Q: What surface of the target does this nanobody cover?

A: The target is an AlpA family phage regulatory protein from Acidobacteriota. The nanobody covers a patch of helices and neighbouring loops, where aromatic and aliphatic side chains lie among charged ones. All structures and outcomes here are predicted rather than measured, so real binding may differ.

Q: The target sequence is: MDMDEITGKTSIKSVQQTADVKVRAKLRLGEVERLIKKYRIIVPCLSRQTLQSMCEDGTFETAGSRPTRLGWLVYEDSFWKWARGMEINL

The starting binder is: ELQLVESGGGLVQAGGSLTVSCAASGDISEAFTMGWSRQAPGKERELVAEIFLLGTYSYADTVKGRFTISRDNAKNTLYLQMNSLKPEDTAMYYCAADFLRPDGRVTTHWGQGTQVTVSG

Numbering runs sequentially along each chain, with no antibody scheme. Each trial is made from the best design so far, called the reference, and compared with it. What happens in the first trial, F52->R?

A: The binder's F52, in CDR2, rests against the target's E76, D77 and W80. Computed binding goes down with arginine, and the start remains the reference. The variant has no reliable placement on the target. Arginine might seem to suit the acidic neighbours, but it probably cannot replace an aromatic ring beside W80.

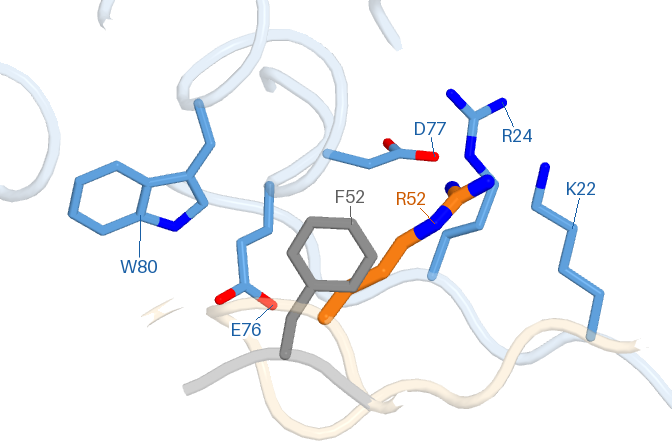
F52->R is overlaid on the reference pose near target E76, D77 and W80, with the old side chain gray, the new one orange and target residues blue. In every panel, a dashed line is a polar contact in that particular model; the text goes by what most predictions agree on, which may be fewer bonds.

Q: What about G104->S in CDR3?

A: G104 only grazes the target's E87. The serine variant is predicted to bind more tightly and becomes the reference. The binder shifts and S104 settles against E87, so a small polar side chain may supply contact that glycine cannot.

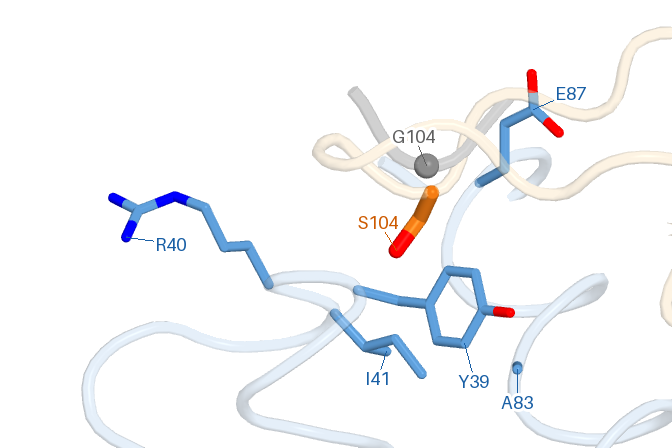
G104->S is shown with target Y39, R40, I41 and E87.

Q: How does L100->I fare in the same loop?

A: L100 lies against the target's Y39, I41 and W80. Computed binding is about the same, so leucine stays. In a shifted pose, isoleucine keeps Y39 and W80 but loses I41, which suggests that this hydrophobic patch accepts some variation in shape.

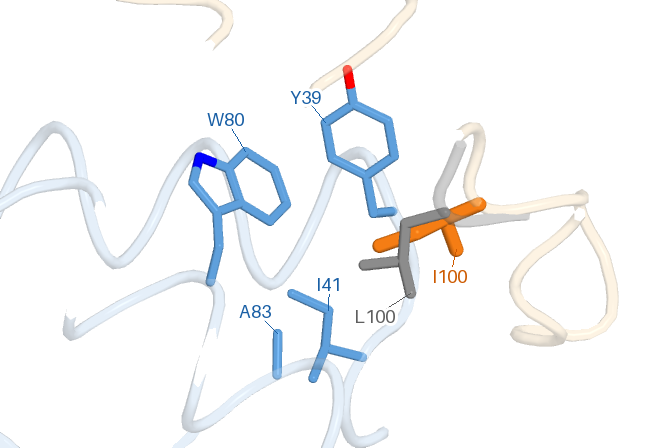
L100->I is shown with target Y39, I41 and W80.

Q: And T56->V in CDR2?

A: T56 contacts the target's R24, E76 and D77. It hydrogen bonds to the backbone of target A25, and to E76 through both its side chain and its backbone. With valine, the design is predicted to bind more weakly and is set aside. No dependable pose emerges. Valine has nearly the shape of threonine, so the missing hydroxyl is the likely cause.

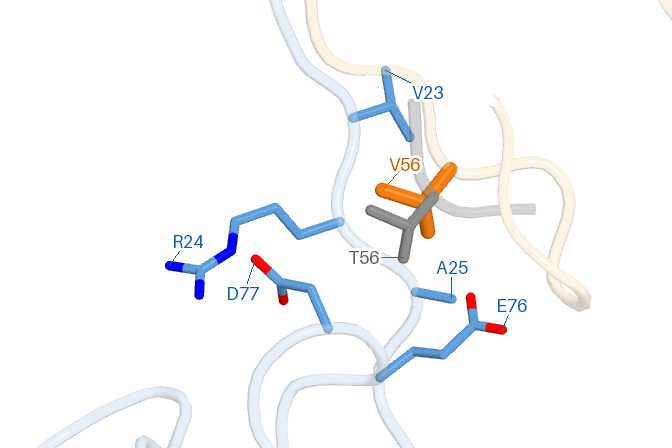
T56->V is overlaid on the reference pose near target R24, A25, E76 and D77.

Q: What does T56->W do?

A: It replaces the same threonine, with its hydrogen bonds to target A25 and E76. Computed binding goes down sharply, and T56 stays. The new contacts are uncertain, but tryptophan lacks the hydroxyl and is probably too bulky to sit so near the target's backbone.

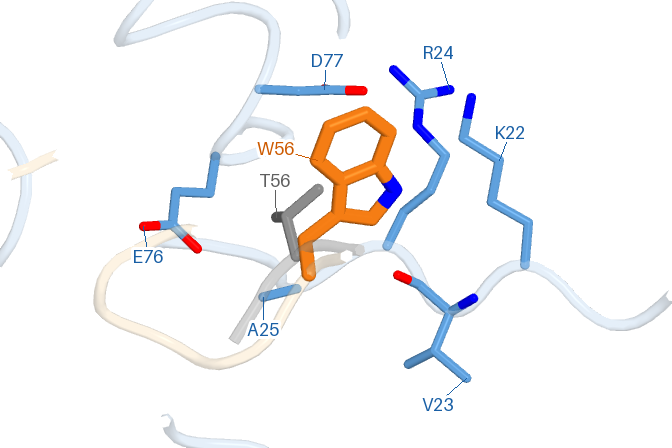
T56->W is shown with target V23, R24, A25, E76 and D77.

Q: What if T56->V is combined with L100->K?

A: This alters both the polar contact with target A25 and E76 and the hydrophobic contact with Y39, I41 and W80. The variant is predicted to bind far more weakly and is dropped. It cannot be placed with confidence. A charged lysine in a hydrophobic patch plausibly adds to the harm of valine, though it is not tested alone.

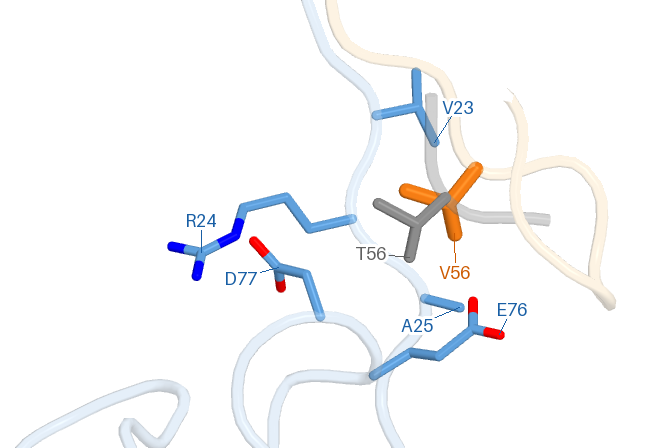
T56->V, from the paired substitutions, is overlaid on the reference pose near target A25, E76 and D77.

Q: What comes of D98->Q in CDR3?

A: In the reference, D98 makes only glancing contact with the target's R84. Computed binding goes up, making this the new reference. Q98 hydrogen bonds to R84 and touches target L90, perhaps thanks to its longer reach. The pose also moves, separating the binder's S58, K64 and R105 from the target's K22, V21 and E87, respectively.

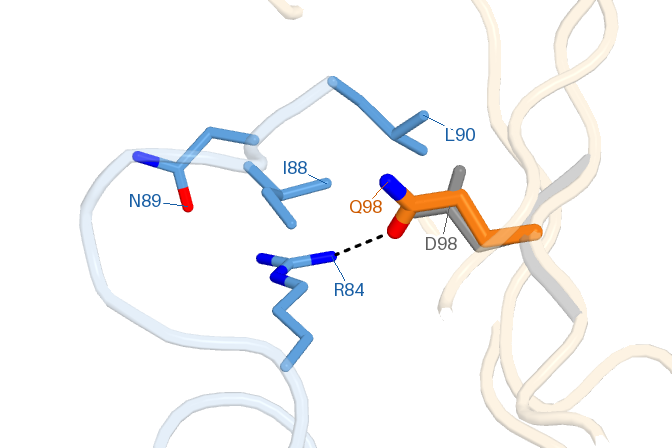
D98->Q is shown near target R84 and L90, with the earlier binder overlaid on the new pose.

Q: How about S104->Y?

A: S104 now just brushes the target's Y39, R40 and I41. The tyrosine variant is predicted to bind more weakly, so serine is kept. Y104 lies against target R40, I41 and L90 in an altered pose. Those added contacts do not explain the decline, although fitting the large ring may have a cost elsewhere.

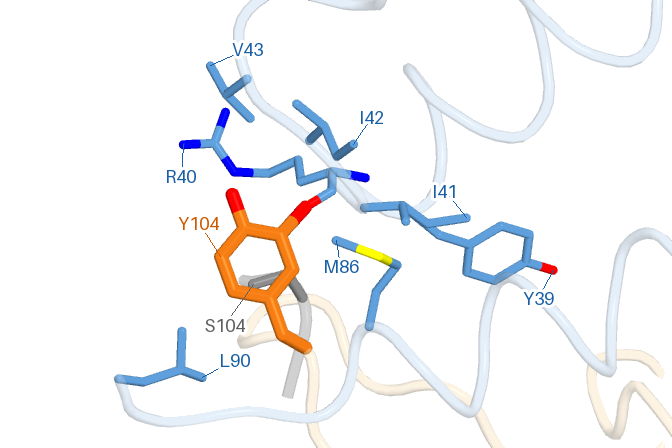
S104->Y is shown with target R40, I41 and L90.

Q: What happens with G55->Y and V106->W together?

A: G55, in CDR2, lightly touches the target's V23 and E76, while V106, in CDR3, leans on R84. Computed binding goes down steeply, and neither substitution is kept. There is no trustworthy pose to inspect. Either large ring could crowd the interface, and this trial cannot separate their effects.

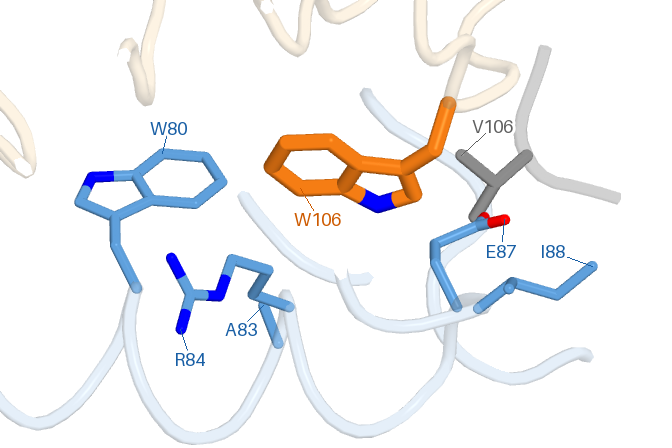
V106->W, from the paired substitutions, is shown with target W80, R84 and E87.

Q: And F32->L with T56->S?

A: F32, in CDR1, sits against the target's W80 and R84, and T56 still engages R24, A25, E76 and D77. This variant is predicted to bind more weakly, leaving the reference unchanged. L32 keeps W80 but loses R84. S56 preserves the hydrogen bonds but loses contact with R24 and D77, and a shift brings the binder's S58 back to target K22. Reduced packing at either substituted position could be responsible.

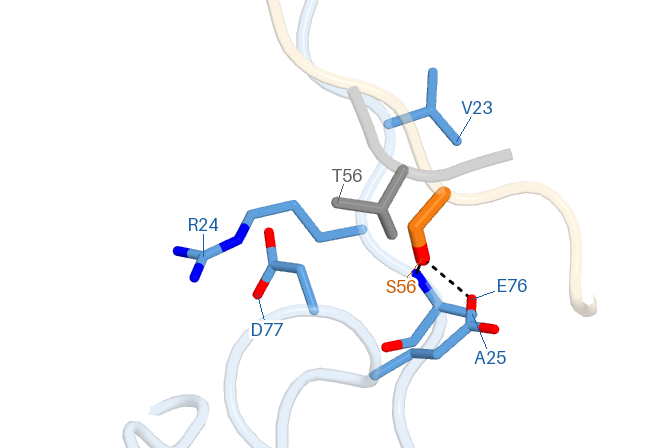
T56->S, from the paired substitutions, is shown with target R24, A25, E76 and D77.

Q: What is the effect of L54->I in CDR2?

A: L54 touches the target's E76 and hydrogen bonds to it through the binder's backbone. Computed binding hardly moves, and leucine is retained. Isoleucine keeps those interactions and adds target A25 and L27, while the binder's S58 meets target K22 as the pose adjusts. The backbone bond, available to either residue, may matter more than the extra contact.

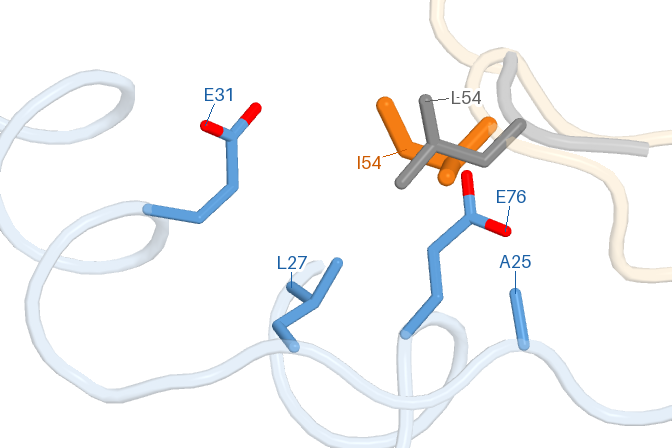
L54->I is shown near target A25, L27 and E76, with the earlier binder overlaid on the new pose.

Q: How does L100->G compare?

A: L100 still nestles against the target's Y39, I41 and W80. Computed binding goes down without its side chain, so the reference stands. Glycine scarcely reaches Y39, and the binder's F32 and V106 come away from target R84. In the shifted pose, binder L53 meets target Y39 and the backbone of binder P102 hydrogen bonds to target R40, apparently too little to replace the lost hydrophobic packing.

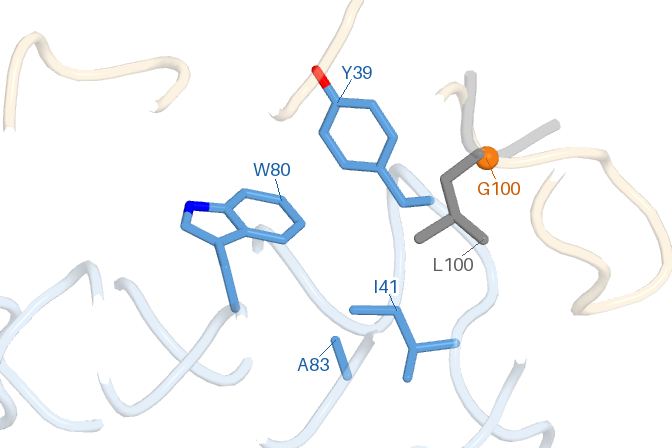
L100->G is shown with target Y39, I41 and W80.

Q: What about F52->K?

A: The ring of F52 still lies against the target's E76, D77 and W80. With lysine, the design is predicted to bind far more weakly and is discarded. Its placement is unresolved, but a flexible, charged chain seems a poor replacement for a flat, nonpolar surface.

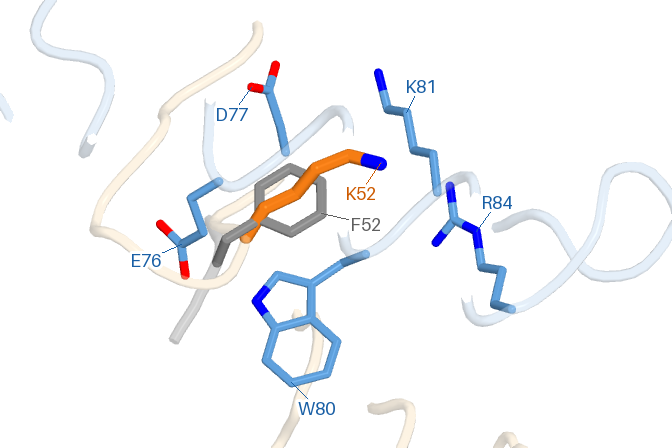
F52->K is overlaid on the reference pose near target E76, D77 and W80.

Q: And F52->R, now that the reference carries S104 and Q98?

A: F52 has the same target partners as in the first trial. This time computed binding goes down by a large margin, so phenylalanine stays. Again no convincing pose appears. Taken together, the trials here suggest that packing beside W80 counts for more than matching the nearby negative charges.

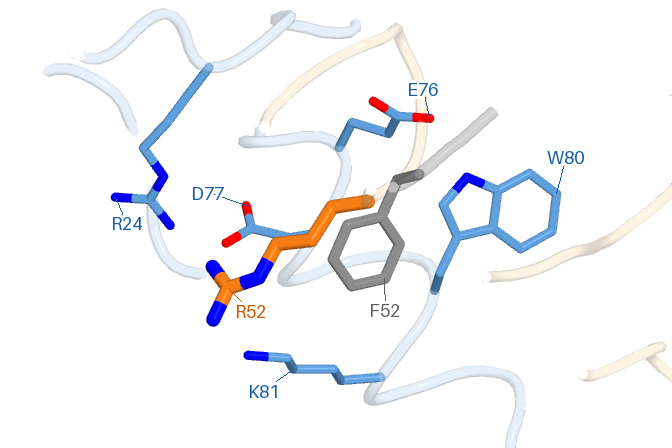
F52->R is overlaid on the current reference pose near target E76, D77, W80 and K81.

Q: What follows from F32->I with Q98->D?

A: F32 contacts the target's W80 and R84, while Q98 hydrogen bonds to R84 and touches L90. The variant is predicted to bind more tightly, and both substitutions enter the reference. I32 rests on W80, D98 forms a salt bridge with R84, and a change of pose lets the binder's R105 form one with target E87.

These charge pairs may explain the gain, but neither substitution can be credited alone. Glutamine is favored over aspartate in the earlier trial with F32, so the preference at position 98 seems to depend on its surroundings.

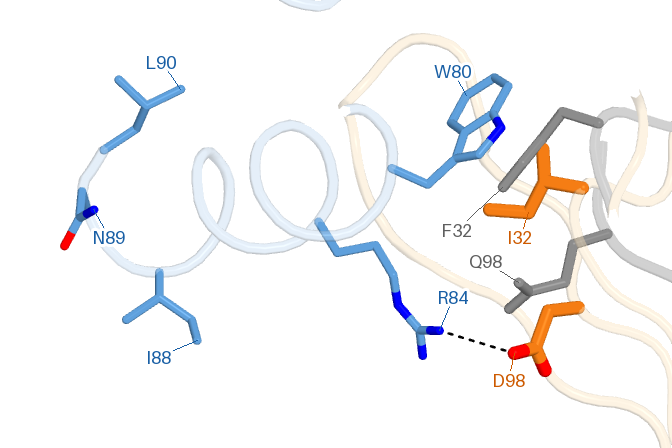
F32->I and Q98->D are shown with target W80, R84 and L90.

Q: What does Y57->I do in CDR2?

A: Y57 lies against the target's V23, and their backbones share a hydrogen bond. Computed binding is essentially level, so tyrosine remains. Isoleucine keeps that bond but loses the packing, and in the shifted pose the backbone of binder G55 no longer bonds to target E76. Position 57 probably contributes mainly through its backbone.

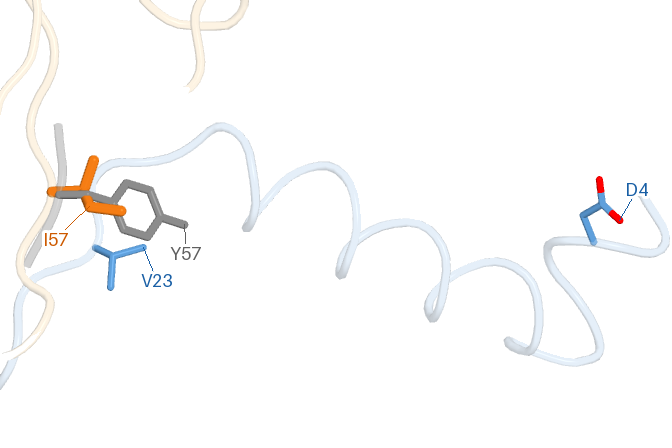
Y57->I is shown with target D4 and V23.

Q: And D103->G in CDR3?

A: D103 has no consistent contact with the target. Computed binding goes up with glycine, which is carried into the reference. G103 only skims the target's E87, so direct contacts do not explain the result. Removing a negative charge near E87 or freeing the loop to bend might help.

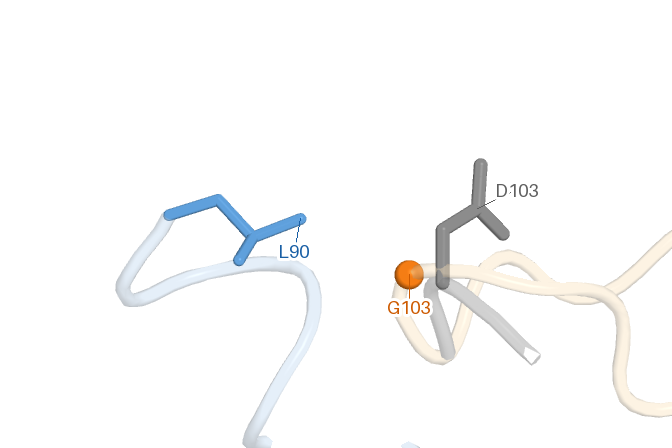
D103->G is shown with target L90.

Q: Which design ranks highest overall?

A: It is the one that differs from the start by F32->I, D103->G and G104->S, and it is predicted to bind far more tightly, with a confidently modelled interface.

Its sequence is: ELQLVESGGGLVQAGGSLTVSCAASGDISEAITMGWSRQAPGKERELVAEIFLLGTYSYADTVKGRFTISRDNAKNTLYLQMNSLKPEDTAMYYCAADFLRPGSRVTTHWGQGTQVTVSG

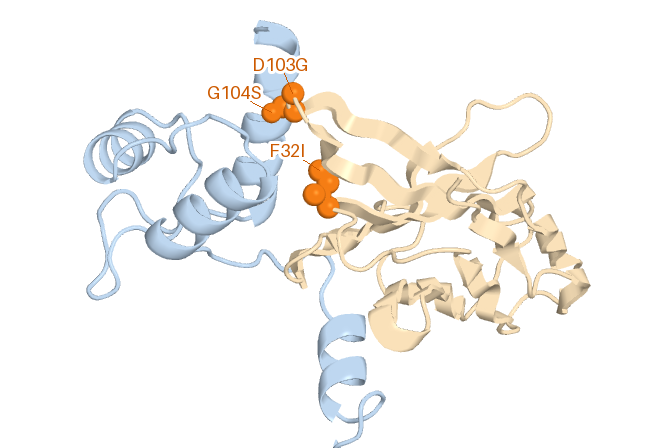
The whole final complex has the target in pale blue and the binder in pale orange, with side chains that differ from the start as orange spheres.

Q: What does this target want from a binder?

A: The predictions favor a CDR2 fitted closely around the target's E76, which hydrogen bonds to the backbone of binder residues 53 to 56. They favor threonine at 56, offering both a hydroxyl and compact packing, and the aromatic F52 against target W80. Binder positions 54 and 57 tolerate isoleucine without benefit.

On the target's Y39, I41 and W80 patch, the preference is for a branched hydrophobic residue at binder position 100, either leucine or isoleucine. The best design also combines I32 against target Y39 and W80 with D98 paired to target R84, and has the small G103 and S104 in CDR3. Its V106 contacts target R84 and its E30 pairs with target K38, though neither contribution is tested separately.

The predictions argue against positive charge at binder position 52, valine or tryptophan at 56, glycine at 100, tyrosine at 104, and large aromatic residues at 55 and 106 together.